A minibinder for L-threonylcarbamoyladenylate synthase

An arginine projects from a helix at the edge of this site, placing a positive charge beside a patch of leucines, methionines and a phenylalanine. The site belongs to L-threonylcarbamoyladenylate synthase from Saprospirales, and the binder has 65 residues. All structures and effects on binding here are presumably sensible estimates from a predictive model, and none has been measured.

Target sequence: MFLLRDDISEIVQLLKNGKIICYPTDTIWGIGCDPLYEPAVSRLNDIKGQSPENGYILLVSSIEMLKRYVPKLHPRLETLLGHHTRPLTMIYPESSGLPQWIKDKNGSVAIRVASDEFCKTLIEEFGSPIISTIAAKTGQAYPATFGGISSEILVAVDYVVKYRQDDKEPSEPSPIAKMDRYLELEFIRE

Starting binder: MSIPARIIKEMLEEIETEEDLRFLRFAIEIFMWDGVDPDDIRPELTPEEQEIYDEAVEEVREAMQ

Here is the predicted structure of the unmutated complex.
Amino acid sequence: MFLLRDDISEIVQLLKNGKIICYPTDTIWGIGCDPLYEPAVSRLNDIKGQSPENGYILLVSSIEMLKRYVPKLHPRLETLLGHHTRPLTMIYPESSGLPQWIKDKNGSVAIRVASDEFCKTLIEEFGSPIISTIAAKTGQAYPATFGGISSEILVAVDYVVKYRQDDKEPSEPSPIAKMDRYLELEFIRE
Amino acid sequence: MSIPARIIKEMLEEIETEEDLRFLRFAIEIFMWDGVDPDDIRPELTPEEQEIYDEAVEEVREAMQ
């Protein structure tokens, strides 16, 4: 139980203070920070060596929270997001209330609705999205478990979540799908 | 009827435009990622719906190759 290992309120305060955390998600372990605080994102870029090709992913806790940032969410996409079972990251062409430094060059933003209780609880208590990116330098292989995260990454972050460090079940990154301004849909990462 | 089958059937019942076909193909691909076998949905559809569905499934399989 994550509440016995980690103090969610303490992690929320770290995020509010622009700190970087390493944490488990509904997919692989990630590193992340407050997306709305530019200095934290800049520091995350330094840790990663360079930003990922598809940008950073924002985790939200629910479709209701997603709709705060994607108010024009297509009703059929909303239905699919409400009923599919595996994690899915969507790249949205338009968003509201998000700063330019977390968008790609076309103004698009990558968002996943987190399905695990740890991320949902953390995001709900934090009250806004949290960046999640692979817990490895850009271009290096993703770690399938906590044990696969390099010491370089673990030393560089401000807090390493204790929950699920002993979980040996390997995981994979989510698929990424993109919807363009013409409602063309394609998977970019399967 | 499973949830994926119900959603697919509702899309097929409302299909009118190329946009509707694009969402149908996307739904099929998302559910295949979830581990749903498209052949398990097919029996829940009418013969007319099966014809449209089969074409969409083939297009998704070709795109995934």
């Amino acid at each position: 139980m994550f509440l016995l290992r980690d103090d969610i309120s303490e992690i929320v305060q770290l995020l509010k203070n622009g700190k970087i955390i390493c944490y488990p998600t509904d997919t692989i372990w990630g590193i992340g920070c407050d997306p709305l605080y530019e200095p934290a994102v800049s520091r995350l870029n330094d840790i990663k060596g360079q930003s990922p090709e598809n940008g950073y992913i924002l985790l939200v806790s629910s479709i209701e929270m997603l709709k705060r940032y994607v108010p024009k969410l297509h009703p059929r996409l909303e239905t699919l997001l409400g009923h599919h079972t595996r994690p899915l990251t969507m790249i949205y062409p338009e968003s509201s209330g998000l700063p330019q430094w977390i968008k790609d060059k076309n103004g698009s933003v990558a968002i996943r609705v987190a399905s695990d209780e740890f991320c949902k609880t953390l995001i709900e208590e934090f009250g806004s999205p949290i960046i999640s990116t692979i817990a490895a330098k850009t271009g290096q292989a993703y770690p399938a478990t906590f044990g696969g995260i390099s010491s370089e990454i673990l030393v560089a972050v401000d807090y390493v979540v204790k929950y699920r460090q002993d979980d040996k079940e390997p995981s994979e990154p989510s698929p990424i799908a993109k919807m363009d301004r013409y409602l063309e849909l394609e998977f970019i990462r399967e | 009827m499973s949830i994926p089958a119900r959603i697919i059937k509702e899309m097929l019942e409302e299909i009118e435009t190329e946009e509707d076909l694009r969402f149908l193909r996307f739904a099929i691909e998302i559910f295949m990622w979830d581990g749903v076998d498209p052949d398990d949905i097919r029996p829940e559809l009418t013969p007319e719906e099966q014809e449209i569905y089969d074409e969409a499934v083939e297009e998704v399989r070709e795109a995934m190759q």

That arginine is the target's Arg76, which forms salt bridges with the binder's Glu14 and Asp20. The binder's first helix lies against the target helix bearing Thr79, Leu80 and His83, while its second lays Phe23, Phe26 and Ile30 across the hydrophobic patch. Each variant is made from the incumbent, the best design so far, and every substitution is in the binder.

The first variant changes Glu29 to Tyr, in the second helix, and scores far below the starting design. Tyrosine keeps the contact with the target's Phe187 and removes a negative charge near its Glu190. However, the binder's Phe26 loses Ala177 and Phe187, so the large ring may disturb neighbouring packing.

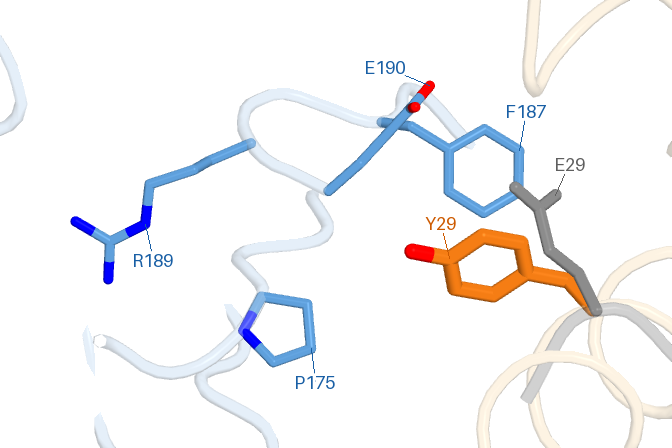
Glu29 to Tyr near the target's Phe187 and Glu190, with the old side chain gray, the new one orange and target residues blue. Only one of the repeated predictions is pictured each time, with dashes for its possible hydrogen bonds; some don't hold up in repeat predictions, and the text doesn't count them.

Asp34 to Glu, together with Met64 to Glu, greatly reduces predicted binding. Asp34 hydrogen-bonds to the target's Thr85 and to the loop backbone at Thr85 and Arg86, whereas glutamate only rests against Arg86. An extra methylene probably spoils the geometry, although position 64, which makes no lasting target contact, could contribute.

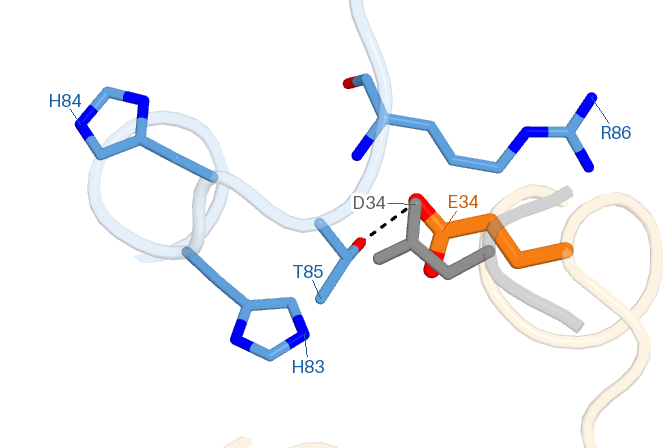
Asp34 to Glu beside the target's His84, Thr85 and Arg86.

With Glu14 to Tyr and Phe23 to Asn, the modelled interface deteriorates sharply. The complex cannot be placed reliably, so the new contacts are unknown. The pair removes both a charge partner for Arg76 and a ring that lay against the target's His74, Arg76, Leu77 and Leu185; either loss could matter.

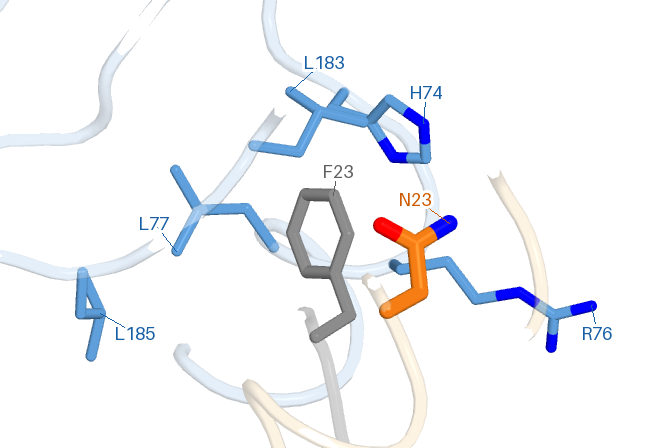
Phe23 to Asn among the target's His74, Arg76, Leu77 and Leu185.

Glu14 to Trp, in the first helix, is much inferior by the score. The salt bridge to Arg76 gives way to a glancing contact, suggesting that an indole here cannot make up for the missing charge.

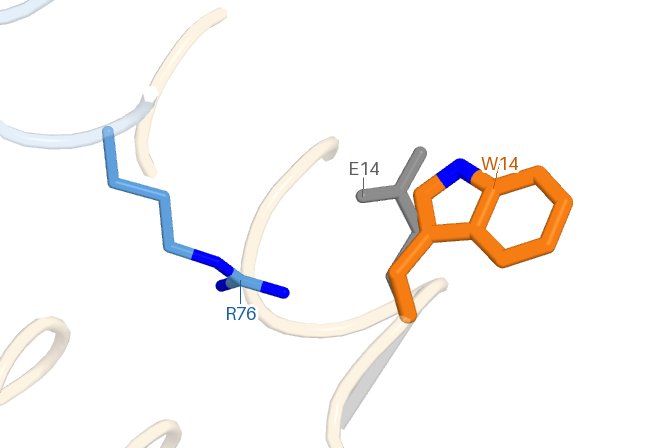
Glu14 to Trp next to the target's Arg76.

Phe23 to Trp improves predicted binding and becomes the incumbent. Tryptophan retains the phenylalanine's partners and also reaches the target's Leu80 and Met179. The broader ring seems to fill this hydrophobic hollow more completely.

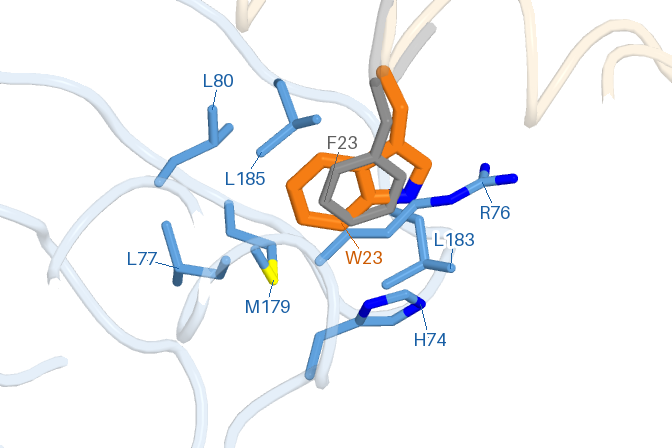
Phe23 to Trp with the target's His74, Arg76, Leu77, Leu80, Met179 and Leu185.

Changing Glu19 to Phe, early in the second helix, gives a variant far below the Trp23 incumbent. Glutamate lies against the target's Leu183, while phenylalanine merely grazes Tyr182. The ring apparently finds little to bury itself against.

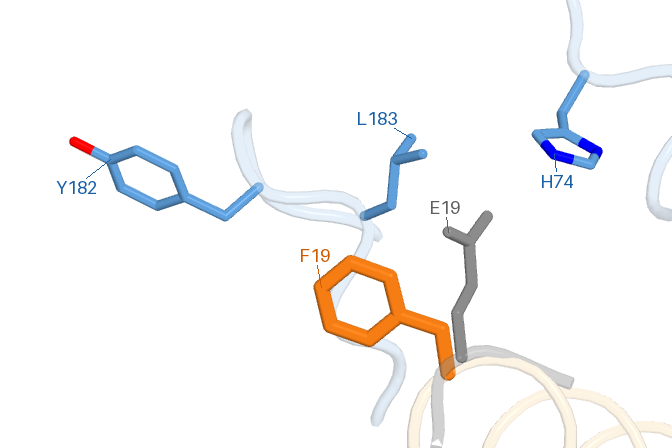
Glu19 to Phe near the target's His74, Tyr182 and Leu183.

When Glu14 to Lys is combined with Glu19 to Arg, predicted binding is reduced. Arg19 trades the Leu183 contact for a hydrogen bond to the backbone of the target's Tyr182. Glu14 only brushes Arg76 in this incumbent, and lysine loses even that. Reversing two charges near an arginine is plausibly unfavorable, but their effects cannot be separated.

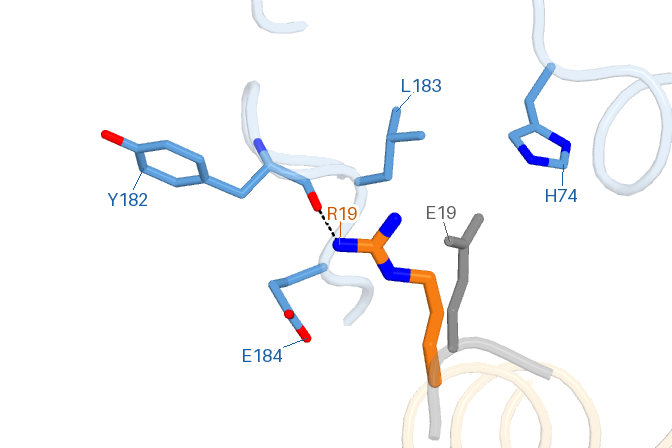
Glu19 to Arg beside the target's Tyr182, Leu183 and Glu184.

The pairing of Ile3 to Gln with Glu29 to Met is inferior by the score. Glutamine stays against the target's His83 and adds a hydrogen bond to it. Methionine keeps Phe187 but gives up the salt bridge that Glu29 makes to the target's Arg189 in this incumbent. Either substitution could be responsible.

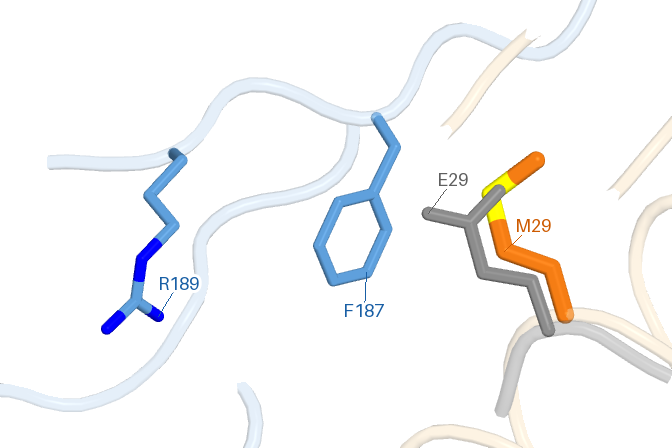
Glu29 to Met with the target's Phe187 and Arg189.

Phe26 to Leu makes the modelled interface deteriorate markedly. Phenylalanine spans the target's Leu80, Met90, Ala177, Leu185 and Phe187. Leucine keeps Leu80 and Leu185 and picks up Met179, but loses the rest, and the binder's Trp23 slips off Leu80 and Leu185. Hydrophobicity without the ring's reach seems insufficient.

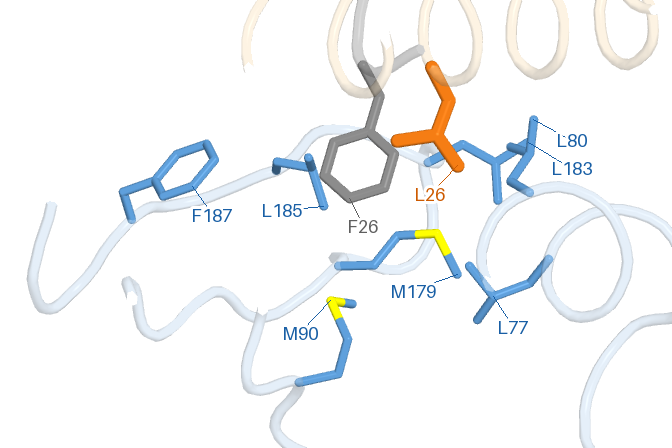
Phe26 to Leu amid the target's Leu80, Met90, Met179, Leu185 and Phe187.

Glu14 to Met scores below the incumbent. Both side chains make only slight contact with Arg76, so the contacts do not explain the difference. The negative charge may help even without a steady salt bridge.

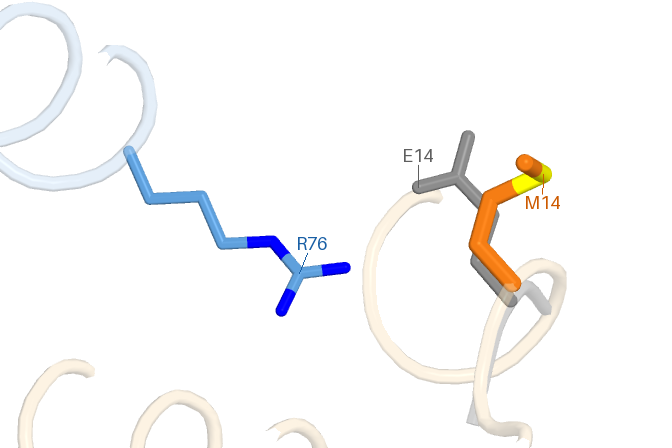
Glu14 to Met alongside the target's Arg76.

For Ala27 to Glu with Ala63 to Thr, predicted binding is severely reduced. No dependable arrangement of the complex emerges. Ala27 sits against the target's Leu80, where a larger, charged group would probably fit poorly. However, Ala63 in the fourth helix also changes, and its backbone was hydrogen-bonded to the target's Arg189.

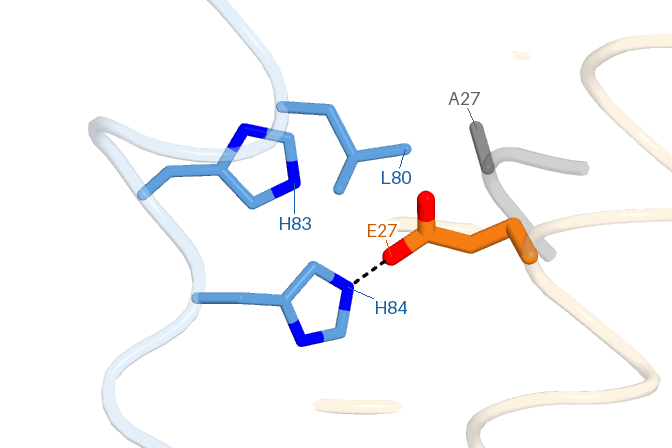
Ala27 to Glu near the target's Leu80, His83 and His84.

Glu29 to His is superior by the score and joins Trp23 in the incumbent. Histidine gives up Phe187 and the Arg189 salt bridge and settles against the target's Leu185, while the binder's Arg22 and Trp23 gain contact with Leu183. A compact polar ring may suit this edge better than tyrosine or methionine, though the contacts offer no clear explanation.

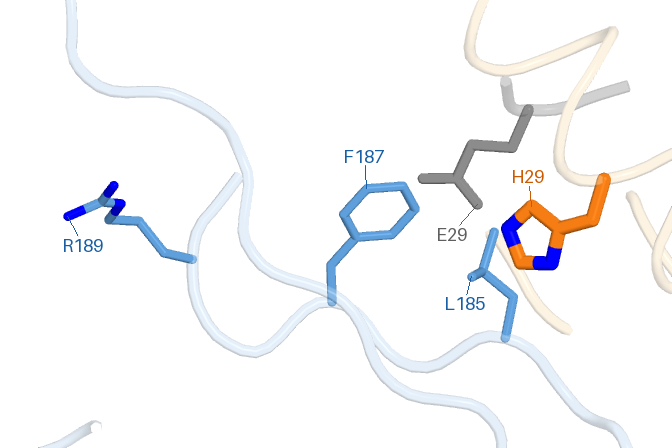
Glu29 to His with the target's Leu185, Phe187 and Arg189.

Phe26 to Thr falls far below the new incumbent. Threonine keeps the target's Met179 and Leu185 and hydrogen-bonds to the backbone of Leu183, but loses Leu77, Leu80 and Glu184. As with leucine, a smaller side chain probably leaves the patch underfilled.

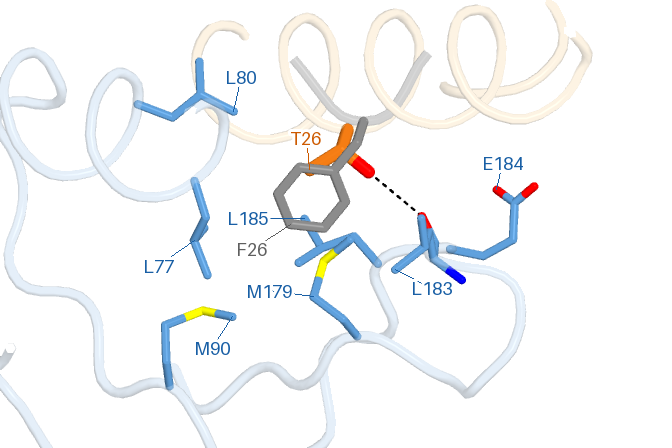
Phe26 to Thr among the target's Leu77, Leu80, Met179, Leu183 and Leu185.

In the first helix, Ile7 to Glu plus Met11 to Tyr causes a large deterioration of the modelled interface. Glu7 gains a hydrogen bond to the target's His83 but loses Thr79, while Tyr11 touches Arg76 just as methionine does. Lost nonpolar packing at position 7 is a plausible cause, though neither substitution is tested alone.

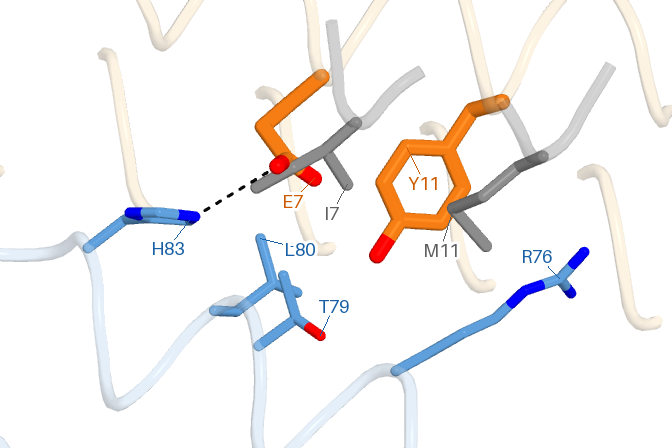
Ile7 to Glu and Met11 to Tyr facing the target's Arg76, Thr79, Leu80 and His83.

Met11 to Trp with Trp33 to Arg improves predicted binding, and both are carried forward. Trp11 extends from Arg76 to the target's Thr79 and Leu80. Arg33 preserves the main-chain hydrogen bond to the target's Arg86 and the contacts with Pro175 and Phe187, and exchanges Leu88 for Glu190. Wider packing at position 11 or a positive charge near Glu190 may outweigh repulsion from Arg86, but the credit cannot be divided.

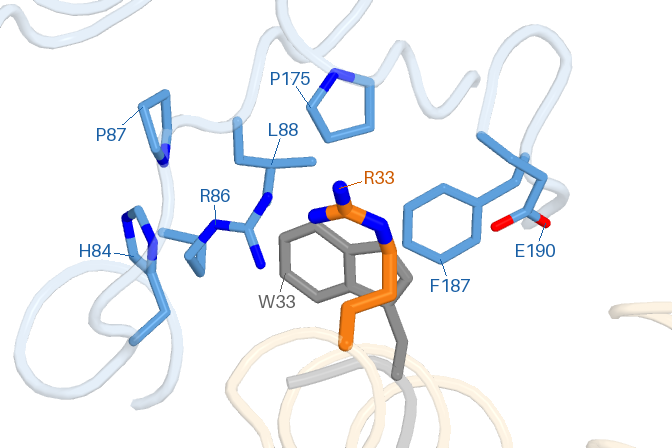
Trp33 to Arg near the target's Arg86, Leu88, Pro175, Phe187 and Glu190.

This variant is the best overall, carrying Trp11, Trp23, His29 and Arg33, and it scores far above the start. In its confidently modelled interface, Glu14 again forms a salt bridge with Arg76, and His29 now lies against Phe187 and hydrogen-bonds to Glu190.

Final binder: MSIPARIIKEWLEEIETEEDLRWLRFAIHIFMRDGVDPDDIRPELTPEEQEIYDEAVEEVREAMQ

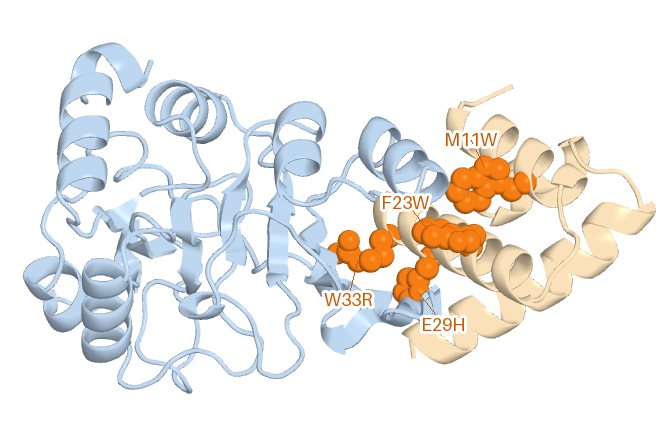
The final complex, with the target pale blue, the binder pale orange and side chains that differ from the start as orange spheres.

For this target, the predictions favor large aromatics over the hydrophobic patch: tryptophan at binder position 23 and phenylalanine at 26, with little Ala27 and nonpolar Ile30 against the target's Leu80. Along the target helix, they favor keeping Ile3 and Ile7, with Trp11 supported only in combination with Arg33. At the rim, they favor acidic Glu14 and the untested Asp20 beside Arg76, Glu19 near Leu183, histidine at 29, and a short Asp34 for the loop at Thr85. They argue against shrinking position 26, removing the charge at 14, or putting phenylalanine at 19 or tyrosine at 29. Less certainly, since the evidence comes from paired substitutions, they discourage acids at 7 and 27 and a longer side chain at 34.